# Designing a minibinder against archaeal ribosomal protein uL13

The target was the archaeal large ribosomal subunit protein uL13.

Target sequence: MRTGRGCSSLDEEPDTLTWVYDATDQILGRLSSHVAKVLLSAKREGRDERVVVVNAGQAVISGSRASVLAIYRKKVELNHPRRGPFYPRMSDQILKRTVRGMLPYQKNSTGRAAFRNLRVLQGCPAHLAGDELPDGVQRGDPSGFARPLPERFMRLDDISKSLGAPQRVVSRGEA

Starting binder sequence: DEDEEFLAIFASLGSENNANIYERIRRYKEEGDDEKVPEAQFNLIIILHARAEDDKQYREIFDRLTKKFLGQ

In silico complex, binder last:
């Protein structure tokens, strides 16, 4: 058996890095653009980096309630029932789909692989909420995308509710 | 026409994925698949909405397309 480089890549756990981003009060398009860049650059450079976005329901979309809902309700209206849900109604999946739209996904295996390294959660699990993070996990730097809240915005949870997402899960689990 | 020109400009300025979505719209139109054309157009509008939050050039395109497609 060869020494050094001949070892299985299964033991490369210290080289796997997970970035955690809190979506609370972050503008959806800016956060998603940053996350897409992190995932894609890591894959292009051969690094095994993952992203977890927490509190997805608290992300914001710029615009009046009427203008934002007109777009999102129209898109859902156009979904074809037999082909399954093309556009999700849950806040975490809305954010995840937005990142996908910023990756070279359809004819690019690197972009698809980058997308597989993304997880998005509606809330924040306890082990990611505290000051100490698990080994191999770091908080992502928000300075490149954080902006003051726009004058008018909707949260993804508000959009999700308006699209008919299950309310019992939101009201019981998040209260 | 002008709307397809704007979509082509957006596709050229966006990621490779945006260009592929535009190509799919053209293919659906050529095949006469009237049901999928508006669905694919709104996929692109959703992406453009998010891009417009990060880039003024995309905001101008987004405002113009939503006026056309949503009557706003």

All structures and binding effects described here were computed, not measured.

## The middle and end of binder helix 3

The first candidate, E53Q in binder helix 3, was predicted to impair binding. The glutamate had rested against target I27, G29 and S62, hydrogen bonding to the backbones of G29 and S62 and to the S62 side chain. With glutamine, the binder could not be placed reliably. An amide has nearly the shape of a carboxylate but trades an acceptor for a donor and loses the charge, so the site probably depended on more than fit.

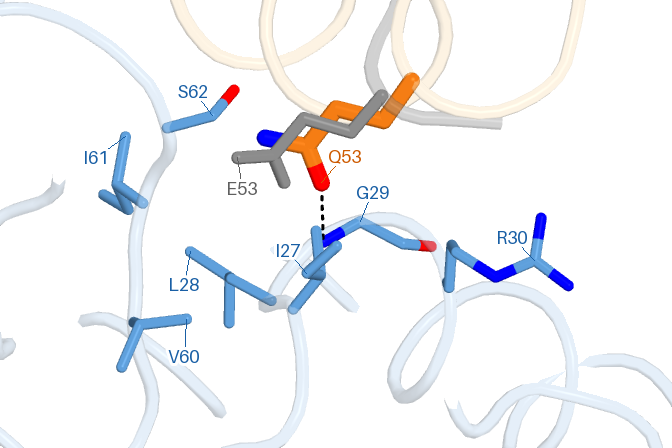
Binder change E53Q, with the old side chain gray, the new one orange, and target residues including I27, G29 and S62 blue. These views use one predicted model apiece and draw its polar contacts as dashes; some don't hold up in repeat predictions, and the text doesn't count them.

A50Y, one turn earlier in that helix, ranked better and became the incumbent. Alanine had only grazed target G29, T98 and M102. Tyrosine lay against target G29 and R30 and hydrogen bonded to S33, while its backbone bonded to R30. The binder also shifted: its E16 gained a salt bridge to target R44, its F42 moved from target K74 and L78 to I71 and Y72, and its N17 lost a hydrogen bond to the target G101 backbone. The benefit may have come from the tyrosine's reach, the new seating, or both.

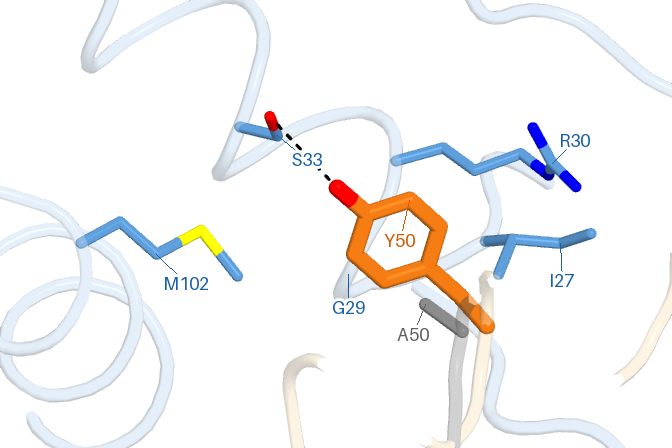
Binder change A50Y, with the two designs superposed beside target G29, R30, S33 and M102.

## Binder helices 3 and 4, opposite target M102 and A70

The next candidate added I47V in helix 3 and L70I in helix 4, and the modelled interface deteriorated sharply. Valine, one carbon shorter, kept little of binder I47's contact with target M102. At binder position 70, isoleucine met target I71, whereas leucine had touched A70 and K74. Binder N17 and N20 found new contacts, but the salt bridge from binder E35 to target R83 and the backbone bond from binder Y50 to target R30 disappeared. Either change could have disturbed the packing.

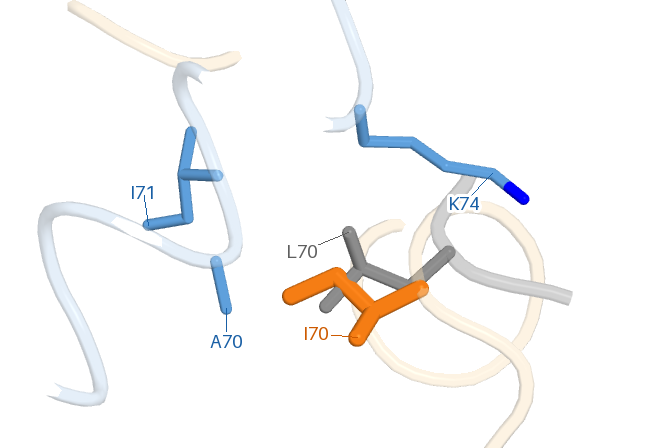
Binder change L70I beside target A70, I71 and K74.

L70F alone ranked far worse than the incumbent. Leucine had fitted against the target helix at A70 and K74, but phenylalanine yielded no trustworthy complex. A rigid ring may have been harder to accommodate there than leucine's smaller, forked tip.

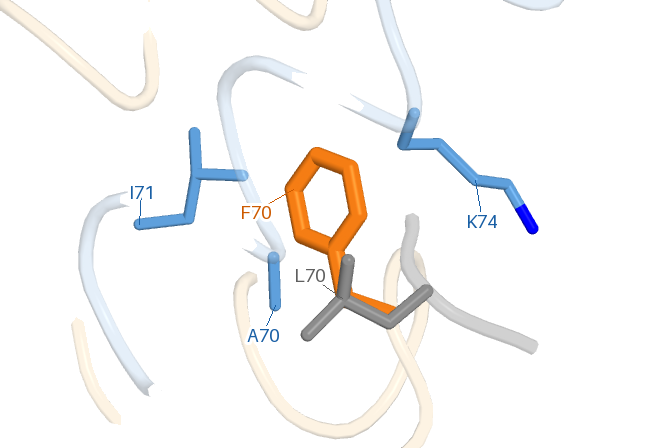
Binder change L70F near target A70, I71 and K74.

Combining I47Y with L70G was predicted to diminish binding greatly. This put a large ring where binder I47 had met target M102 and removed the side chain that had reached target A70 and K74. No dependable binding mode emerged. Crowding, lost packing and glycine's tendency to loosen helices were all plausible causes.

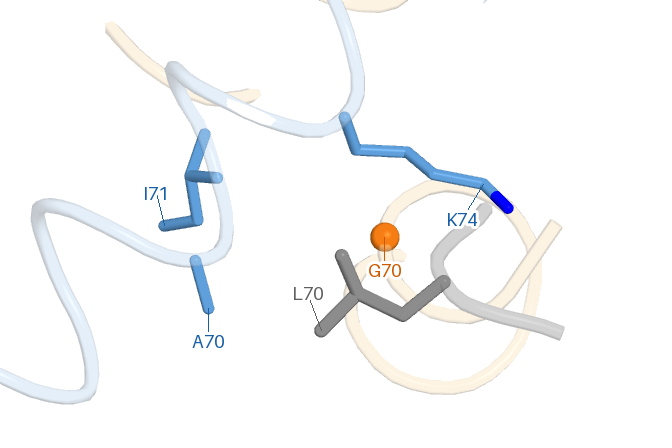
Binder change L70G opposite target A70, I71 and K74.

## The target helices bearing R30 and Y72

Y50K was computed to be strongly unfavorable. It removed the ring that had covered target G29 and R30 and the hydroxyl available to S33, leaving the binder's placement uncertain. Lysine also brought a positive charge toward target R30, so repulsion may have compounded the loss.

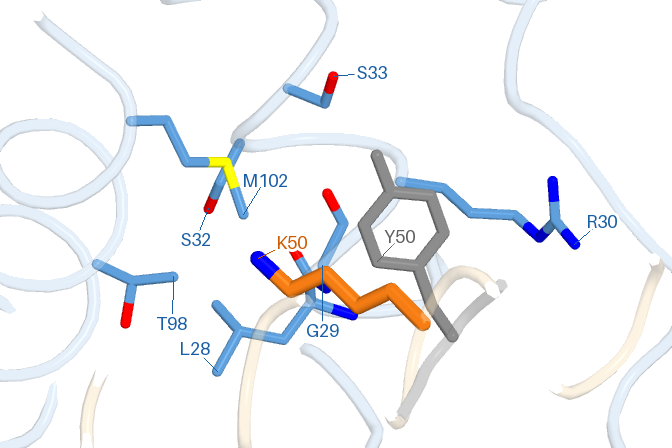
Binder change Y50K, with the two designs superposed near target G29, R30 and S33.

With R24I in helix 2 and I46F in helix 3, the candidate ranked far worse. Binder R24 had hydrogen bonded to the backbone of target L103, and binder I46 had leaned on target Y72. An isoleucine side chain cannot make that bond, and phenylalanine might have crowded Y72, but the model was too uncertain to show new contacts.

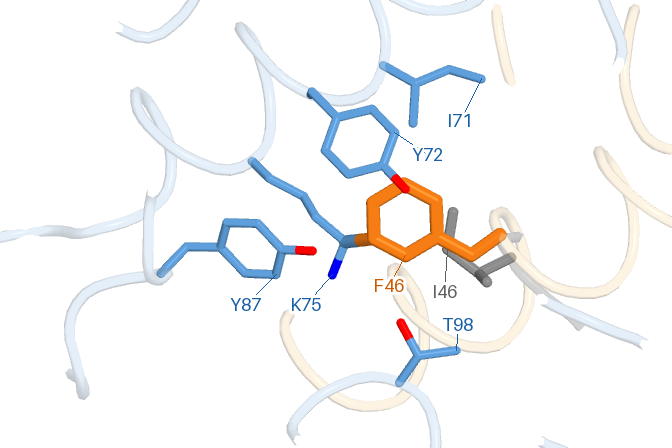
Binder change I46F among target I71, Y72, K75, Y87 and T98.

## The binder's periphery and the target loop at L103

R24E together with K56E, in helix 4, was predicted to boost binding, and both joined Y50 in the incumbent. Neither glutamate made a lasting target contact, nor had binder K56. The bond from binder R24 to the target L103 backbone was lost, as was the salt bridge from binder E35 to target R83, so the contacts did not explain the gain. A more negative binder perhaps suited this arginine- and lysine-rich surface. The R24 bond was evidently dispensable here, which cast some suspicion on I46F in the preceding candidate.

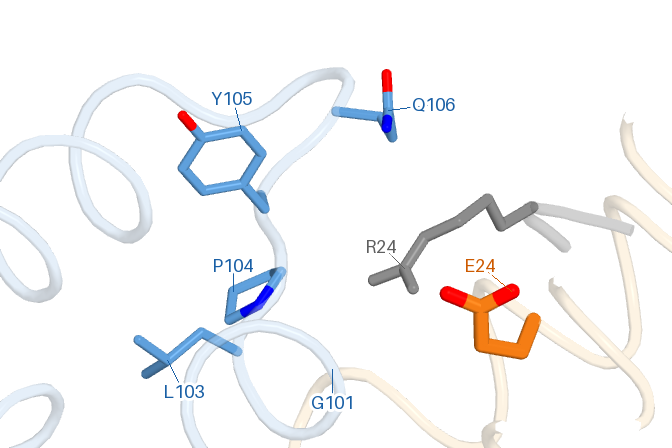
Binder change R24E near target G101, L103, P104, Y105 and Q106.

## Binder helix 3 and the surface around target G101

The modelled interface deteriorated severely when N43E, in helix 3, was paired with L70F. Binder N43 had sat against target G101, and binder L70 against target A70 and K74; their replacements could not be located with confidence. Since L70F had already been very unfavorable alone, this said little about the glutamate.

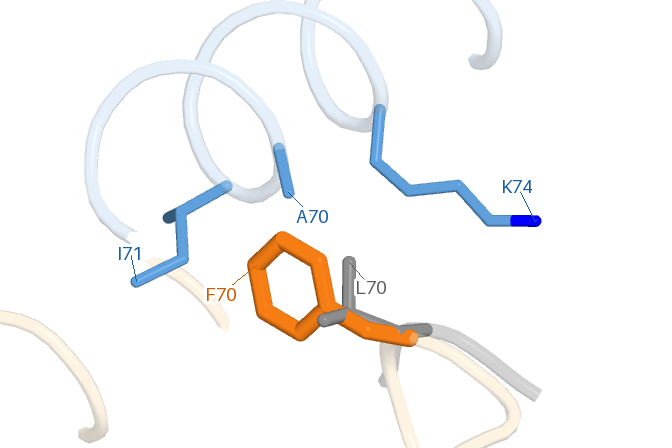
Binder change L70F, with the two designs superposed beside target A70, I71 and K74.

F42N with Y50R was predicted to impair binding heavily. Binder F42 had nestled among target I71, Y72, K75 and Y87, a surface that a small, polar asparagine would cover poorly. Arginine replaced the tyrosine at target G29, R30 and S33, potentially setting like charges together, as lysine may have done. With no reliable complex, both explanations remained inferences.

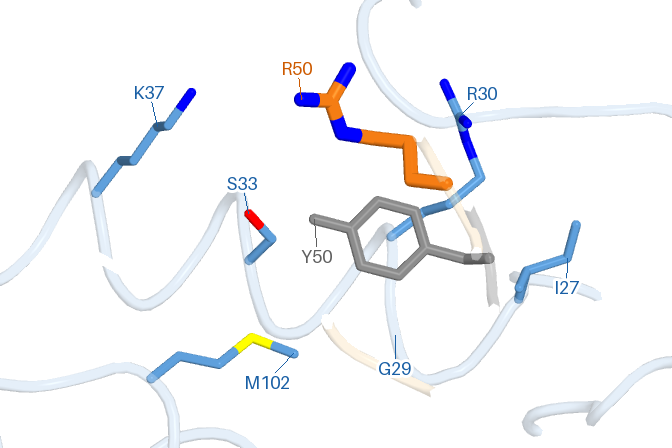
Binder change Y50R, with the two designs superposed near target G29, R30, S33 and K37.

A candidate carrying K36E, N43E and T66H ranked far worse and had no well-defined docking. Binder K36, early in helix 3, had lain against the like-charged target R83, so reversing its charge looked reasonable. However, the contacts of binder N43 with target G101 and of binder T66, in helix 4, with target I71 were also at stake. Histidine may have fitted poorly against I71, but no single change could be blamed.

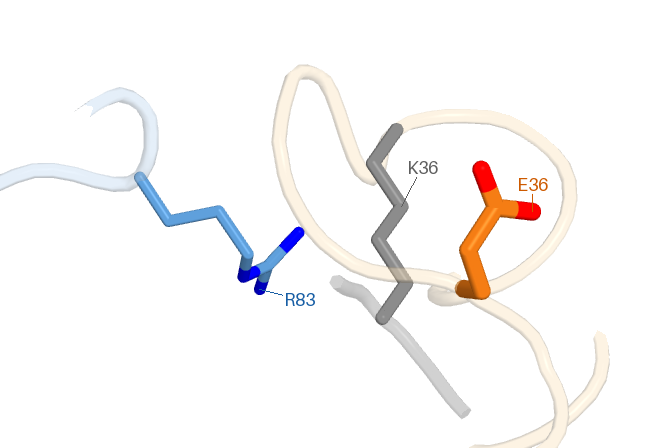
Binder change K36E, with the two designs superposed beside target R83.

N18G, R26F and N43D together were computed to be highly unfavorable. Binder N18 and R26, both in helix 2, had made no persistent target contact, while N43 had touched target G101. The candidate gave no credible bound arrangement. Glycine and aspartate both favor helices poorly, so the damage may have been partly to the binder's own structure.

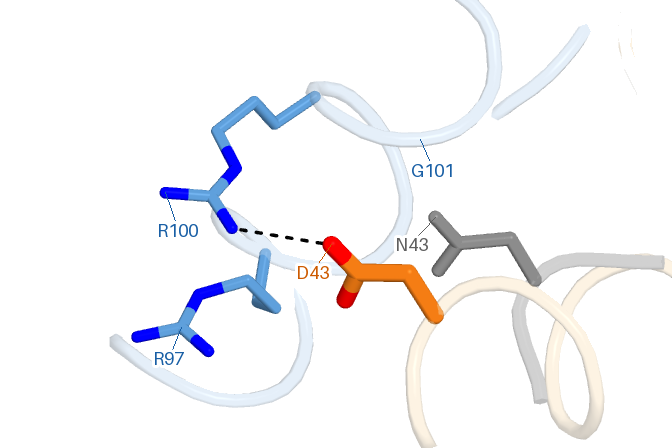
Binder change N43D near target R97, R100 and G101.

The combination of N18A, N43E and Y50A was predicted to improve binding and became the incumbent. Where asparagine had simply touched target G101, binder E43 formed salt bridges with target R97 and R100. Binder A18, like N18, held no regular contact, and the restored A50 only brushed target G29, T98 and M102, giving up the tyrosine's bond to S33.

The binder shifted again. Its N17 bonded to the backbones of target G101 and L103, and its E39 met target F86, while its I47, H49 and T66 lost packing against target M102, S62 and I71, respectively. The salt bridges offered an attractive explanation, but N43E had also appeared in two much poorer candidates. Any benefit probably depended on its companions, with A50 perhaps permitting the shift and A18 steadying helix 2.

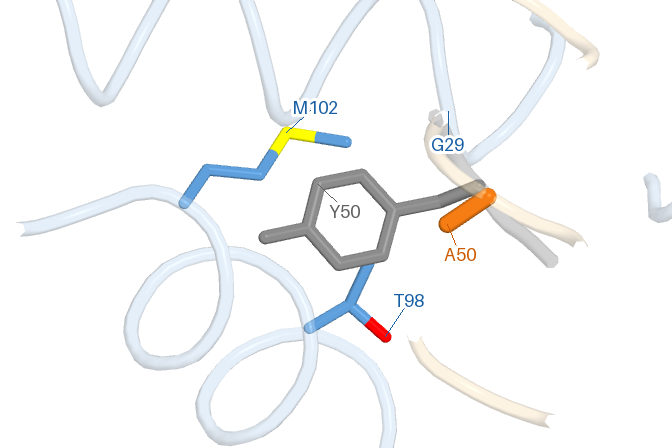
Binder change Y50A, with the two designs superposed near target G29, T98 and M102.

## The patch formed by target G29, S62 and M102

R51W with E53H, both in helix 3, ranked far worse than this incumbent. Binder R51 had lain along target M102, and binder E53 had held its hydrogen bonds to target G29 and S62. No convincing complex was found with the two rings. Histidine could hardly reproduce the carboxylate's bonding, consistent with E53Q, although tryptophan's bulk may also have mattered.

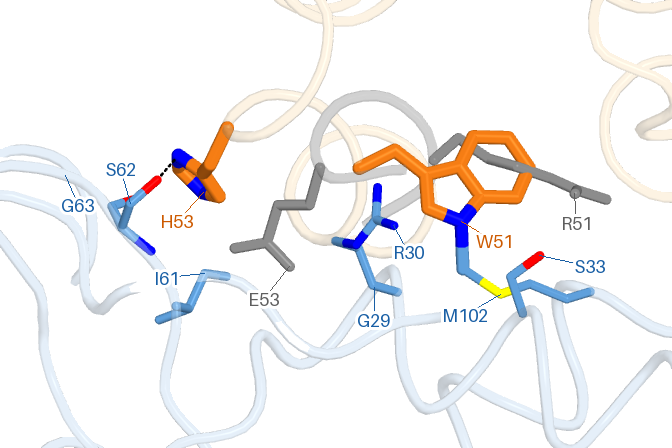
Binder changes E53H and R51W among target G29, R30, S62 and M102.

K36Y, A50F and R51M were together predicted to diminish binding markedly. Binder K36 had scarcely reached target R83, binder A50 had skimmed target G29, T98 and M102, and binder R51 had rested on M102. The new side chains could not be placed securely. Because tyrosine had once been favorable at position 50, size alone was a weak explanation; the missing hydroxyl, the altered seating or the other two changes could have been responsible.

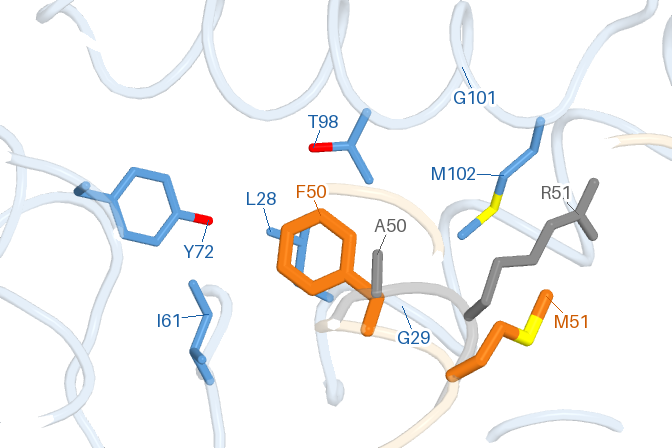
Binder changes A50F and R51M near target G29, T98, G101 and M102.

## The interface as a whole

The best design carried N18A, R24E, N43E and K56E, with position 50 back at alanine. It ranked far better than the start, and its interface was predicted with confidence.

Its sequence was: DEDEEFLAIFASLGSENAANIYEEIRRYKEEGDDEKVPEAQFELIIILHARAEDDEQYREIFDRLTKKFLGQ

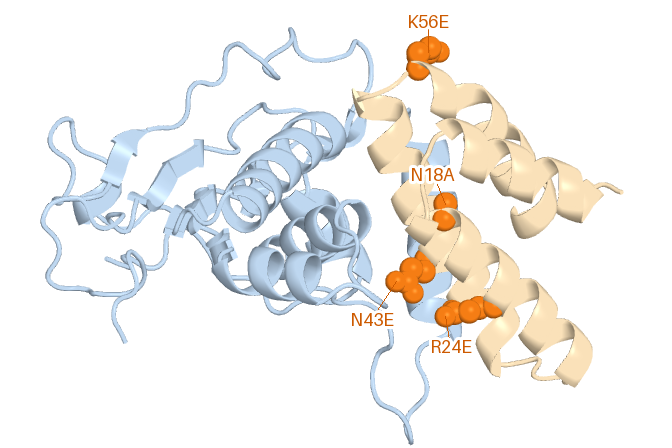
The whole final complex, with the target pale blue, the binder pale orange, and side chains that differ from the start as orange spheres.

The predictions favored a binder whose helix 3 presented a hydrophobic center flanked by acids. Binder F42, I45 and I46 covered the target patch around I71, Y72 and Y87, supported by F62 and L70 from helix 4, while binder I47 and R51 met target G101 and M102. At one end, binder E53 supplied a carboxylate to target G29 and S62, and binder D54 paired with target R30. Toward the other, binder E43 paired with target R97 and R100, and binder E35 and E39 with target R83. Binder N17 and H49 added polar contacts to the target backbone.

Single changes supported glutamate over glutamine at binder position 53, leucine over phenylalanine at 70, and tyrosine over lysine or alanine at 50, although alanine served in the best combination. Less directly, the grouped changes argued for keeping an aromatic residue at 42 and isoleucines at 46 and 47, and for a more acidic binder, with E43 favorable only in suitable company. The predictions generally discouraged positive charge beside target R30, disruption of the E53 hydrogen bonds, and reshaping of hydrophobic side chains that already fitted.